# Mutating an antibody Fv against a Veillonella mobilization protein

The starting design was an antibody Fv modelled against a mostly helical surface of the Veillonella mobilization protein. All structures and binding effects here were computed, and none was measured.

Target: MKVDSKSKRLNLRLTEDEIQFIESQANMCEMSVSEYIRRCSLNTEKIVIVDPKRLIAFLLGNIYQALSNNTALTKDDKKVISSELTKVVDTLNKTIMELK

Starting Fv: VH: QVQLQESGPGLVKPSETLSLTCTVSGGSISNSKYEWGWIRQPPGKGLEWIGSIDYRGDAGYNPSLKSRVTISVDTSKNQFSLKMNSMTAADTAVYYCARSTLLTDLRSGWLPYGYFDYWGQGTLVTVSS VL: QSALTQPPSVSGAPGQRVAISCTGSSANIGYGSGVHWYQQLPRTAPKLLIYGNSNRPSGVPDRFSGSQSGTSASLVITGLQPEDEADYFCQSFDLREWAPVFGTGTKVTVL

HC and LC mark the antibody's heavy and light chains, each numbered sequentially. Residues without a chain label belong to the target.

HC E35 and HC D58 formed salt bridges with K75, and framework residue HC K66 paired with D76. HC R56 hydrogen-bonded to the backbone of T71. From CDR-H3, HC T104, HC L106 and HC L111 lay against Q65, the last also reaching Y64.

LC Y31 rested on T86, V89 and D90 and hydrogen-bonded to D90 and N93. In CDR-L3, LC L95 met Y64 and S82, LC R96 paired with D90, and LC E97 with K79. LC W98 nestled against L67, S68, K78, K79 and S82.

Each trial was compared with the template, meaning the best design up to that point.

## Trial 1: HC D58F/L103E/Y113A

This variant was predicted to bind much worse. It had no reliable pose, so explanations are tentative. In CDR-H2, HC D58 had held K75 through charge and hydrogen bonds, and phenylalanine cannot form that salt bridge. The two CDR-H3 positions had made little contact.

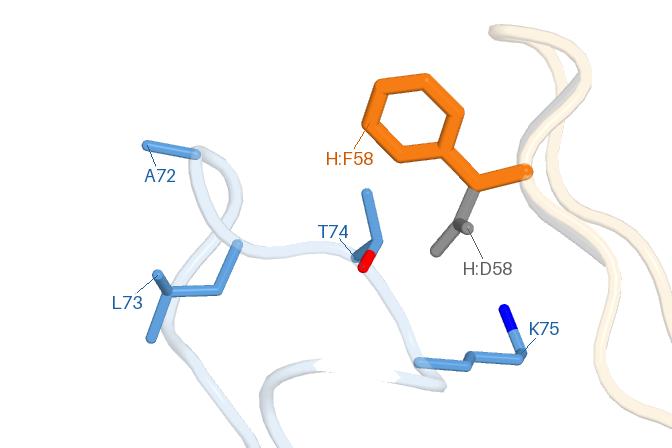
HC D58F overlaid on the earlier pose near T74 and K75, with old side chains gray, new ones orange and the target blue. Throughout, dashed lines are the polar contacts of just the one model drawn; the text counts only contacts that most of the models share.

## Trial 2: HC G60Y/L102N/L111R and LC R96K

Predicted affinity was lower. HC Y60 in CDR-H2 leaned on K75, but HC D58 lost a backbone hydrogen bond there, and positive HC R56 ended up near that lysine. HC R111 gave up leucine's packing on Y64 and Q65, and LC K96 missed D90. HC N102 stayed peripheral.

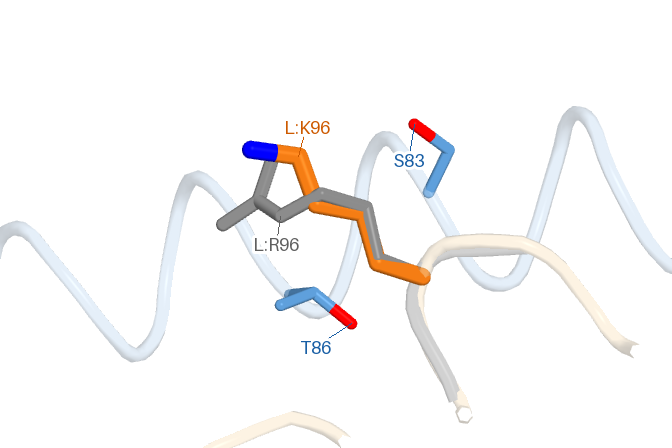
LC R96K beside S83 and T86.

## Trial 3: HC G60Y/L106F and LC Y31M

The combination was predicted to bind far worse, and no dependable pose emerged. Methionine in CDR-L1 lacks the ring and hydroxyl that tyrosine offered around D90 and N93. The bulkier HC residues near K75 and Q65 may also have contributed.

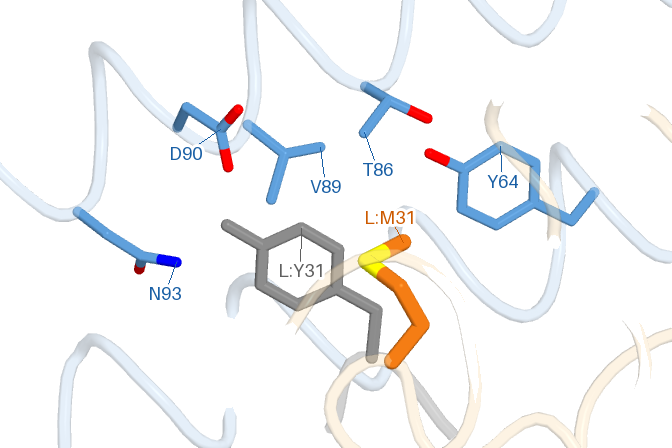
LC Y31M overlaid on the earlier pose near T86, V89, D90 and N93.

## Trial 4: HC E35D/L106P/S108T/P112E

Predicted affinity was higher, and this became the template. The shorter HC D35 in CDR-H1 kept the K75 salt bridge. HC P106 and HC L111 eased off Q65, while HC W110 settled against Y64. Neither HC T108 nor HC E112 made lasting contact. Moving a proline may have reshaped CDR-H3, but the contacts did not clearly explain the gain.

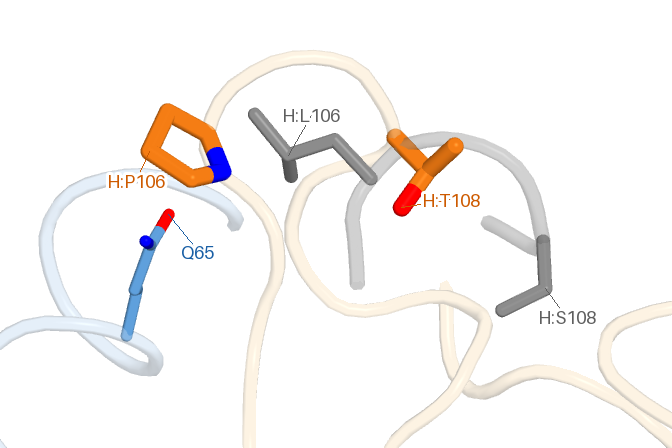
HC L106P/S108T near Q65.

## Trial 5: HC S52W/D54Y/G60Q and LC W98S

This set was predicted to bind much worse. With no trustworthy pose, two explanations remained plausible. Serine removed the broad indole surface that LC W98 had laid between the target's helices, and three larger CDR-H2 side chains may have crowded K75.

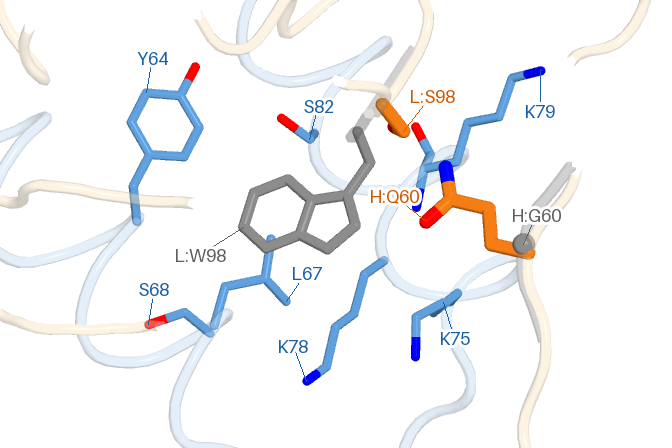
LC W98S and HC G60Q overlaid on the earlier pose near L67, K75, K78 and S82.

## Trial 6: HC G60Y and LC E97T

Predicted affinity was far lower. Neutral threonine gave up the salt bridge to K79. As in trial 2, HC Y60 pressed on K75, HC D58 lost a backbone hydrogen bond, and HC R56 sat near the like charge. A new salt bridge from HC D54 to K75 evidently did not compensate.

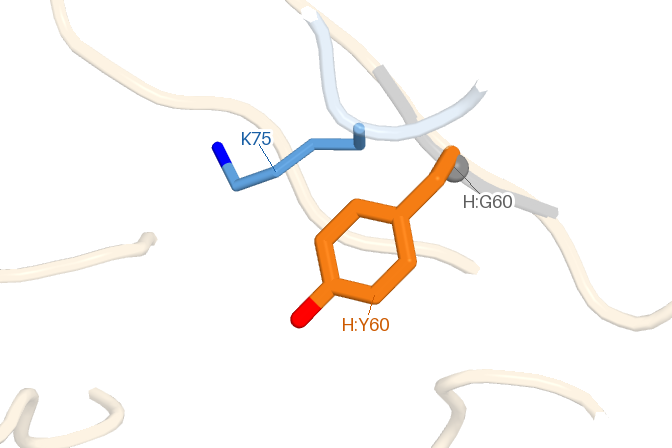
HC G60Y beside K75.

## Trial 7: HC D35S/L102M and LC W98N

The model predicted much worse binding and could not place the Fv reliably. HC D35S removed a charge partner of K75, and LC W98N swapped a large aromatic for a small amide. Either probably mattered more than the change at HC L102, which had only grazed N69.

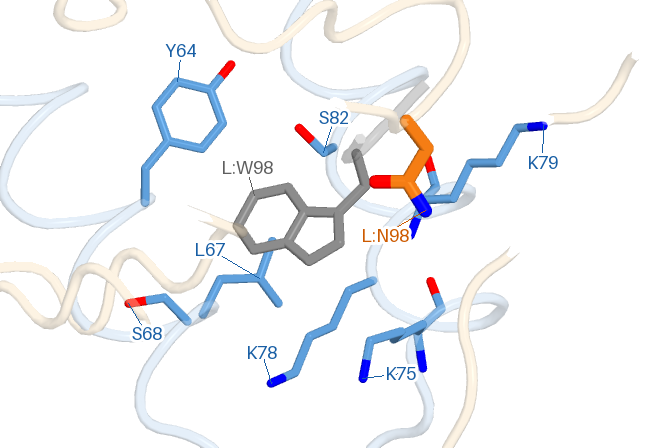
LC W98N overlaid on the earlier pose near L67, S68, K78, K79 and S82.

## Trial 8: HC D54Y and LC R96K

The pair was predicted to bind worse. This time LC K96 kept the D90 salt bridge and also lay against T86. HC Y54 remained marginal at K75 but lacked aspartate's charge, and nearby HC R56 lost its hydrogen bond to T71. The cost may therefore have arisen in CDR-H2.

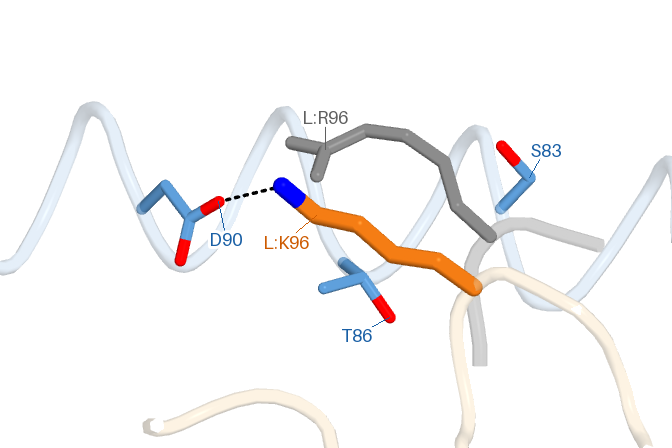
LC R96K near S83, T86 and D90.

## Trial 9: HC D35S/G60N and LC L95D

Predicted affinity was much lower, with no credible pose. Besides altering K75's surroundings again, this variant put a carboxylate where leucine had rested on Y64. An aromatic face is a poor place to bury a negative charge.

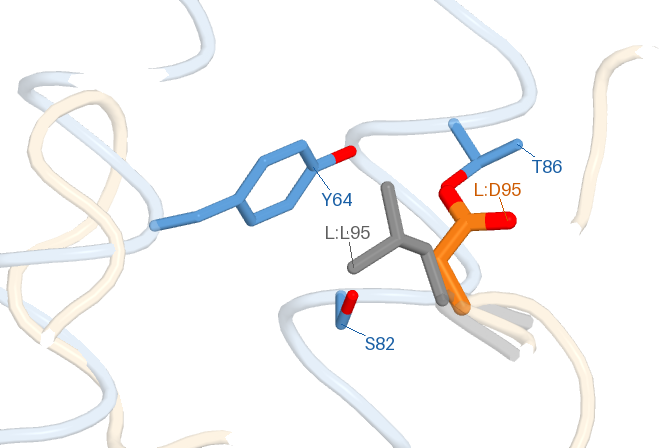
LC L95D overlaid on the earlier pose near Y64, S82 and T86.

## Trial 10: HC T104K and LC Y31R/E97Q

These mutations were predicted to bind far worse. HC K104 lost threonine's hydrogen bond and packing at Q65. LC R31 found no stable partner, although the tyrosine had sat beside acidic D90. LC Q97, similar to glutamate in shape but uncharged, only brushed K79.

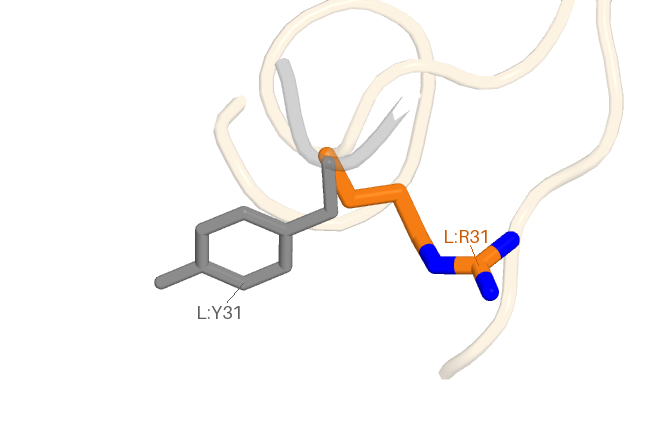
LC Y31R, with no target residue close enough to draw.

## Trial 11: HC T104N and LC F93L

This variant was predicted to bind better and became the template. HC N104 stayed against Q65 but hydrogen-bonded to S68 and N69 instead, a natural role for an amide that both donates and accepts. HC L111 replaced HC W110 on Y64, and the HC W110 backbone bonded to Q65. LC L93 in CDR-L3 made no lasting contact, though an indirect contribution remained possible.

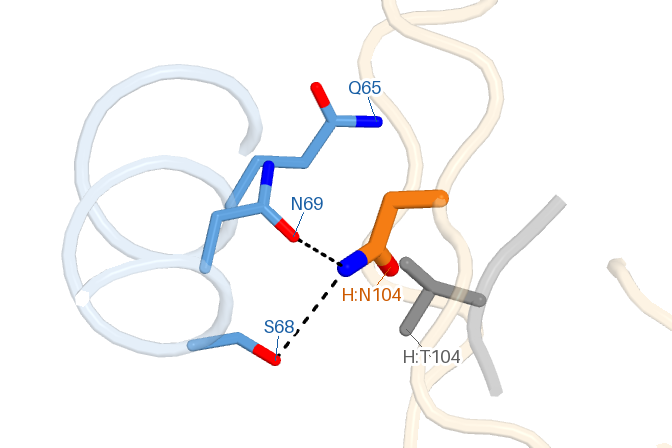
HC T104N near Q65, S68 and N69.

## Trial 12: HC N31S/L111R/E112Q/D117A

Predicted affinity was far lower, and the pose was unresolved. Only HC L111 had been in steady contact, against Y64. Arginine had also fitted poorly there in trial 2, although removing two acids could have disturbed CDR-H3 as well.

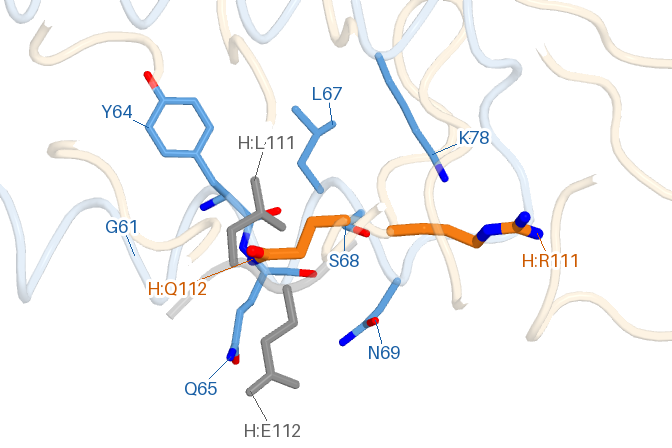
HC L111R/E112Q overlaid on the earlier pose near Y64, Q65 and S68.

## Trial 13: HC A59F/D105N/Y113W and LC G32A

The Fv was predicted to bind much worse. HC W113 gained packing on S68 and LC A32 on Y64, while HC F59 only skimmed K75. However, HC N105 and HC W110 lacked the earlier backbone bonds to Q65, HC L111 left Y64, and the salt bridge from HC K66 to D76 broke. The added bulk seemed to displace more useful contacts.

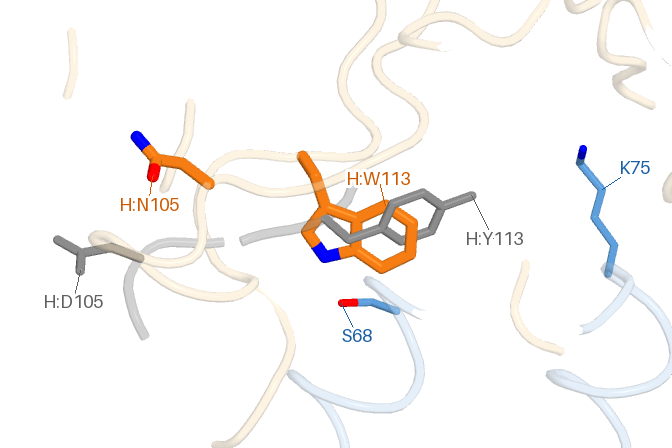
HC Y113W/D105N, with S68 and K75 drawn.

## Trial 14: HC D54V/N104I and LC G30N

Predicted affinity was much lower, and no pose was convincing. Isoleucine has no side-chain group that could replace the bonds from HC N104 to S68 and N69. The other positions had only grazed K75 and A57, but losing a charge or a flexible glycine may have added to the cost.

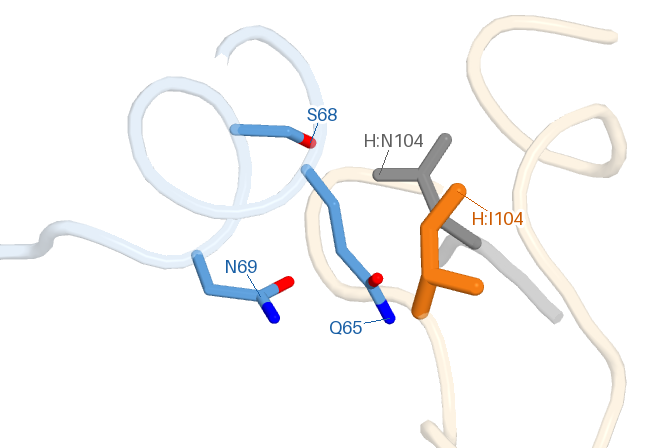
HC N104I near Q65, S68 and N69.

## Trial 15: HC N104Q/T108S/W110Q

Predicted affinity was higher, so this became the template. HC Q104 still lay on Q65 and now bonded to N69 through its backbone. Restored HC S108 and the smaller HC Q110 touched the target only lightly, and HC D105 lost its Q65 bond. Meanwhile HC L103 settled on N69 and HC P106 on Q65 and A66, suggesting that the whole loop fitted more closely.

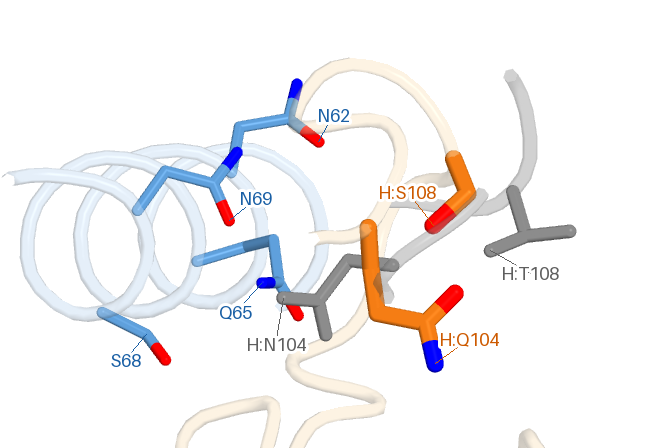
HC N104Q/T108S near N62, Q65, S68 and N69.

## Trial 16: HC R56H/A59S/Q110Y and LC W98V

This combination was predicted to bind far worse and gave no reliable pose. Valine is hydrophobic but probably too small to span tryptophan's site. Histidine might also have fallen short of T71, which HC R56 had reached. The other two positions had made only glancing contacts.

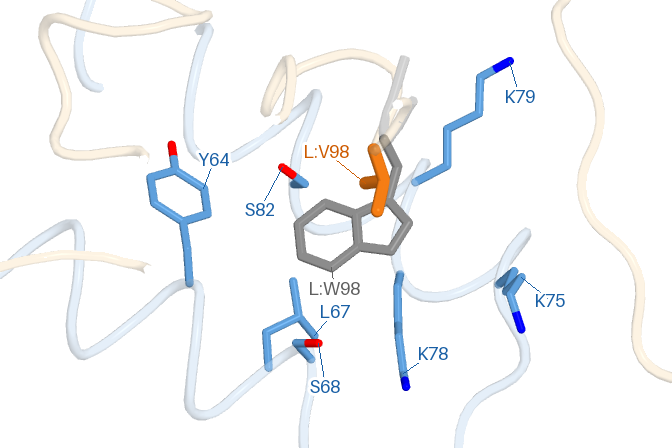
LC W98V overlaid on the earlier pose near L67, S68, K78, K79 and S82.

## Trial 17: HC Y113S and LC G30W/G32S

Predicted affinity was much lower. HC S113 hydrogen-bonded to S68 but lost tyrosine's packing there and the backbone bond to Q65. HC Q104 and HC P106 also came off Q65. In CDR-L1, LC W30 reached K53 while LC S32 made no lasting contact. The peripheral gain apparently could not offset a looser CDR-H3.

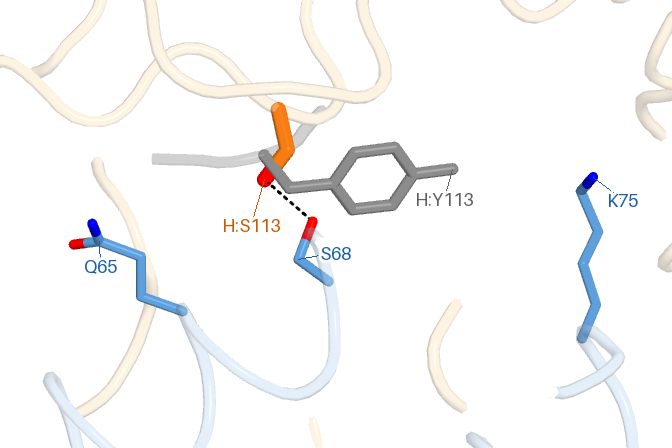
HC Y113S near Q65, S68 and K75.

## Trial 18: HC D58E/L103P/S108T

The variant was predicted to bind much worse. HC E58 kept the charge and touched T74 but lost the hydrogen bonds to K75, suggesting that length mattered. HC P103 lay on Q65 instead of N69, HC Q104 lost its hold on both, and HC T108 drifted out of contact.

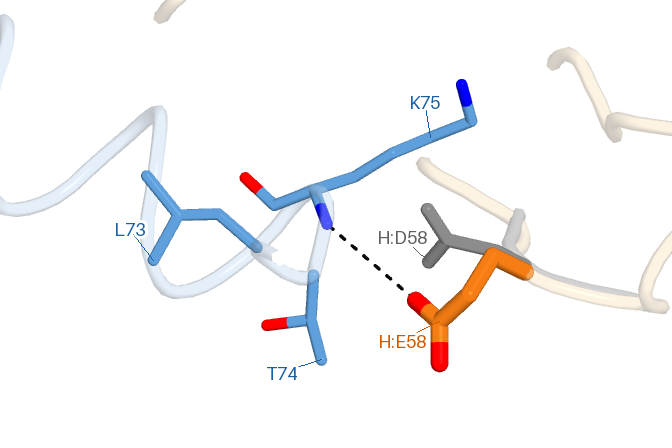
HC D58E near L73, T74 and K75.

## What the predictions favor against this target

The best design came from trial 15, carrying HC E35D/T104Q/L106P/W110Q/P112E and LC F93L. It was predicted to bind far better than the start, with a confidently modelled interface.

Final Fv: VH: QVQLQESGPGLVKPSETLSLTCTVSGGSISNSKYDWGWIRQPPGKGLEWIGSIDYRGDAGYNPSLKSRVTISVDTSKNQFSLKMNSMTAADTAVYYCARSTLLQDPRSGQLEYGYFDYWGQGTLVTVSS VL: QSALTQPPSVSGAPGQRVAISCTGSSANIGYGSGVHWYQQLPRTAPKLLIYGNSNRPSGVPDRFSGSQSGTSASLVITGLQPEDEADYFCQSLDLREWAPVFGTGTKVTVL

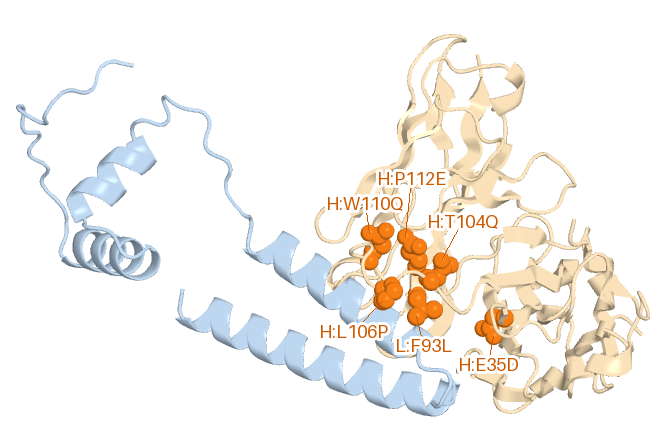
The final complex, with the target pale blue, the binder pale orange and side chains differing from the start as orange spheres.

Mutations always came in groups, so individual preferences are inferences. The predictions favored short acids at HC 35 and HC 58 around K75, glutamate at LC 97 for K79, and basic residues at HC 66 and LC 96 for D76 and D90. They also favored tryptophan at LC 98, tyrosine at LC 31, and leucines at LC 95 and HC 111 against Y64.

Along the helix from N62 to N69, they favored a neutral polar residue at HC 104, supported by HC L103, HC P106 and HC Y113. In the final model, the backbones of HC G109, HC E112 and HC Y113 also bonded to this helix, so loop shape probably mattered alongside side-chain chemistry.

The changes to avoid were shrinking LC W98, replacing LC Y31, neutralizing the partners of K75 or K79, enlarging HC G60, and placing charges against Y64. Each appeared only in variants predicted to bind worse.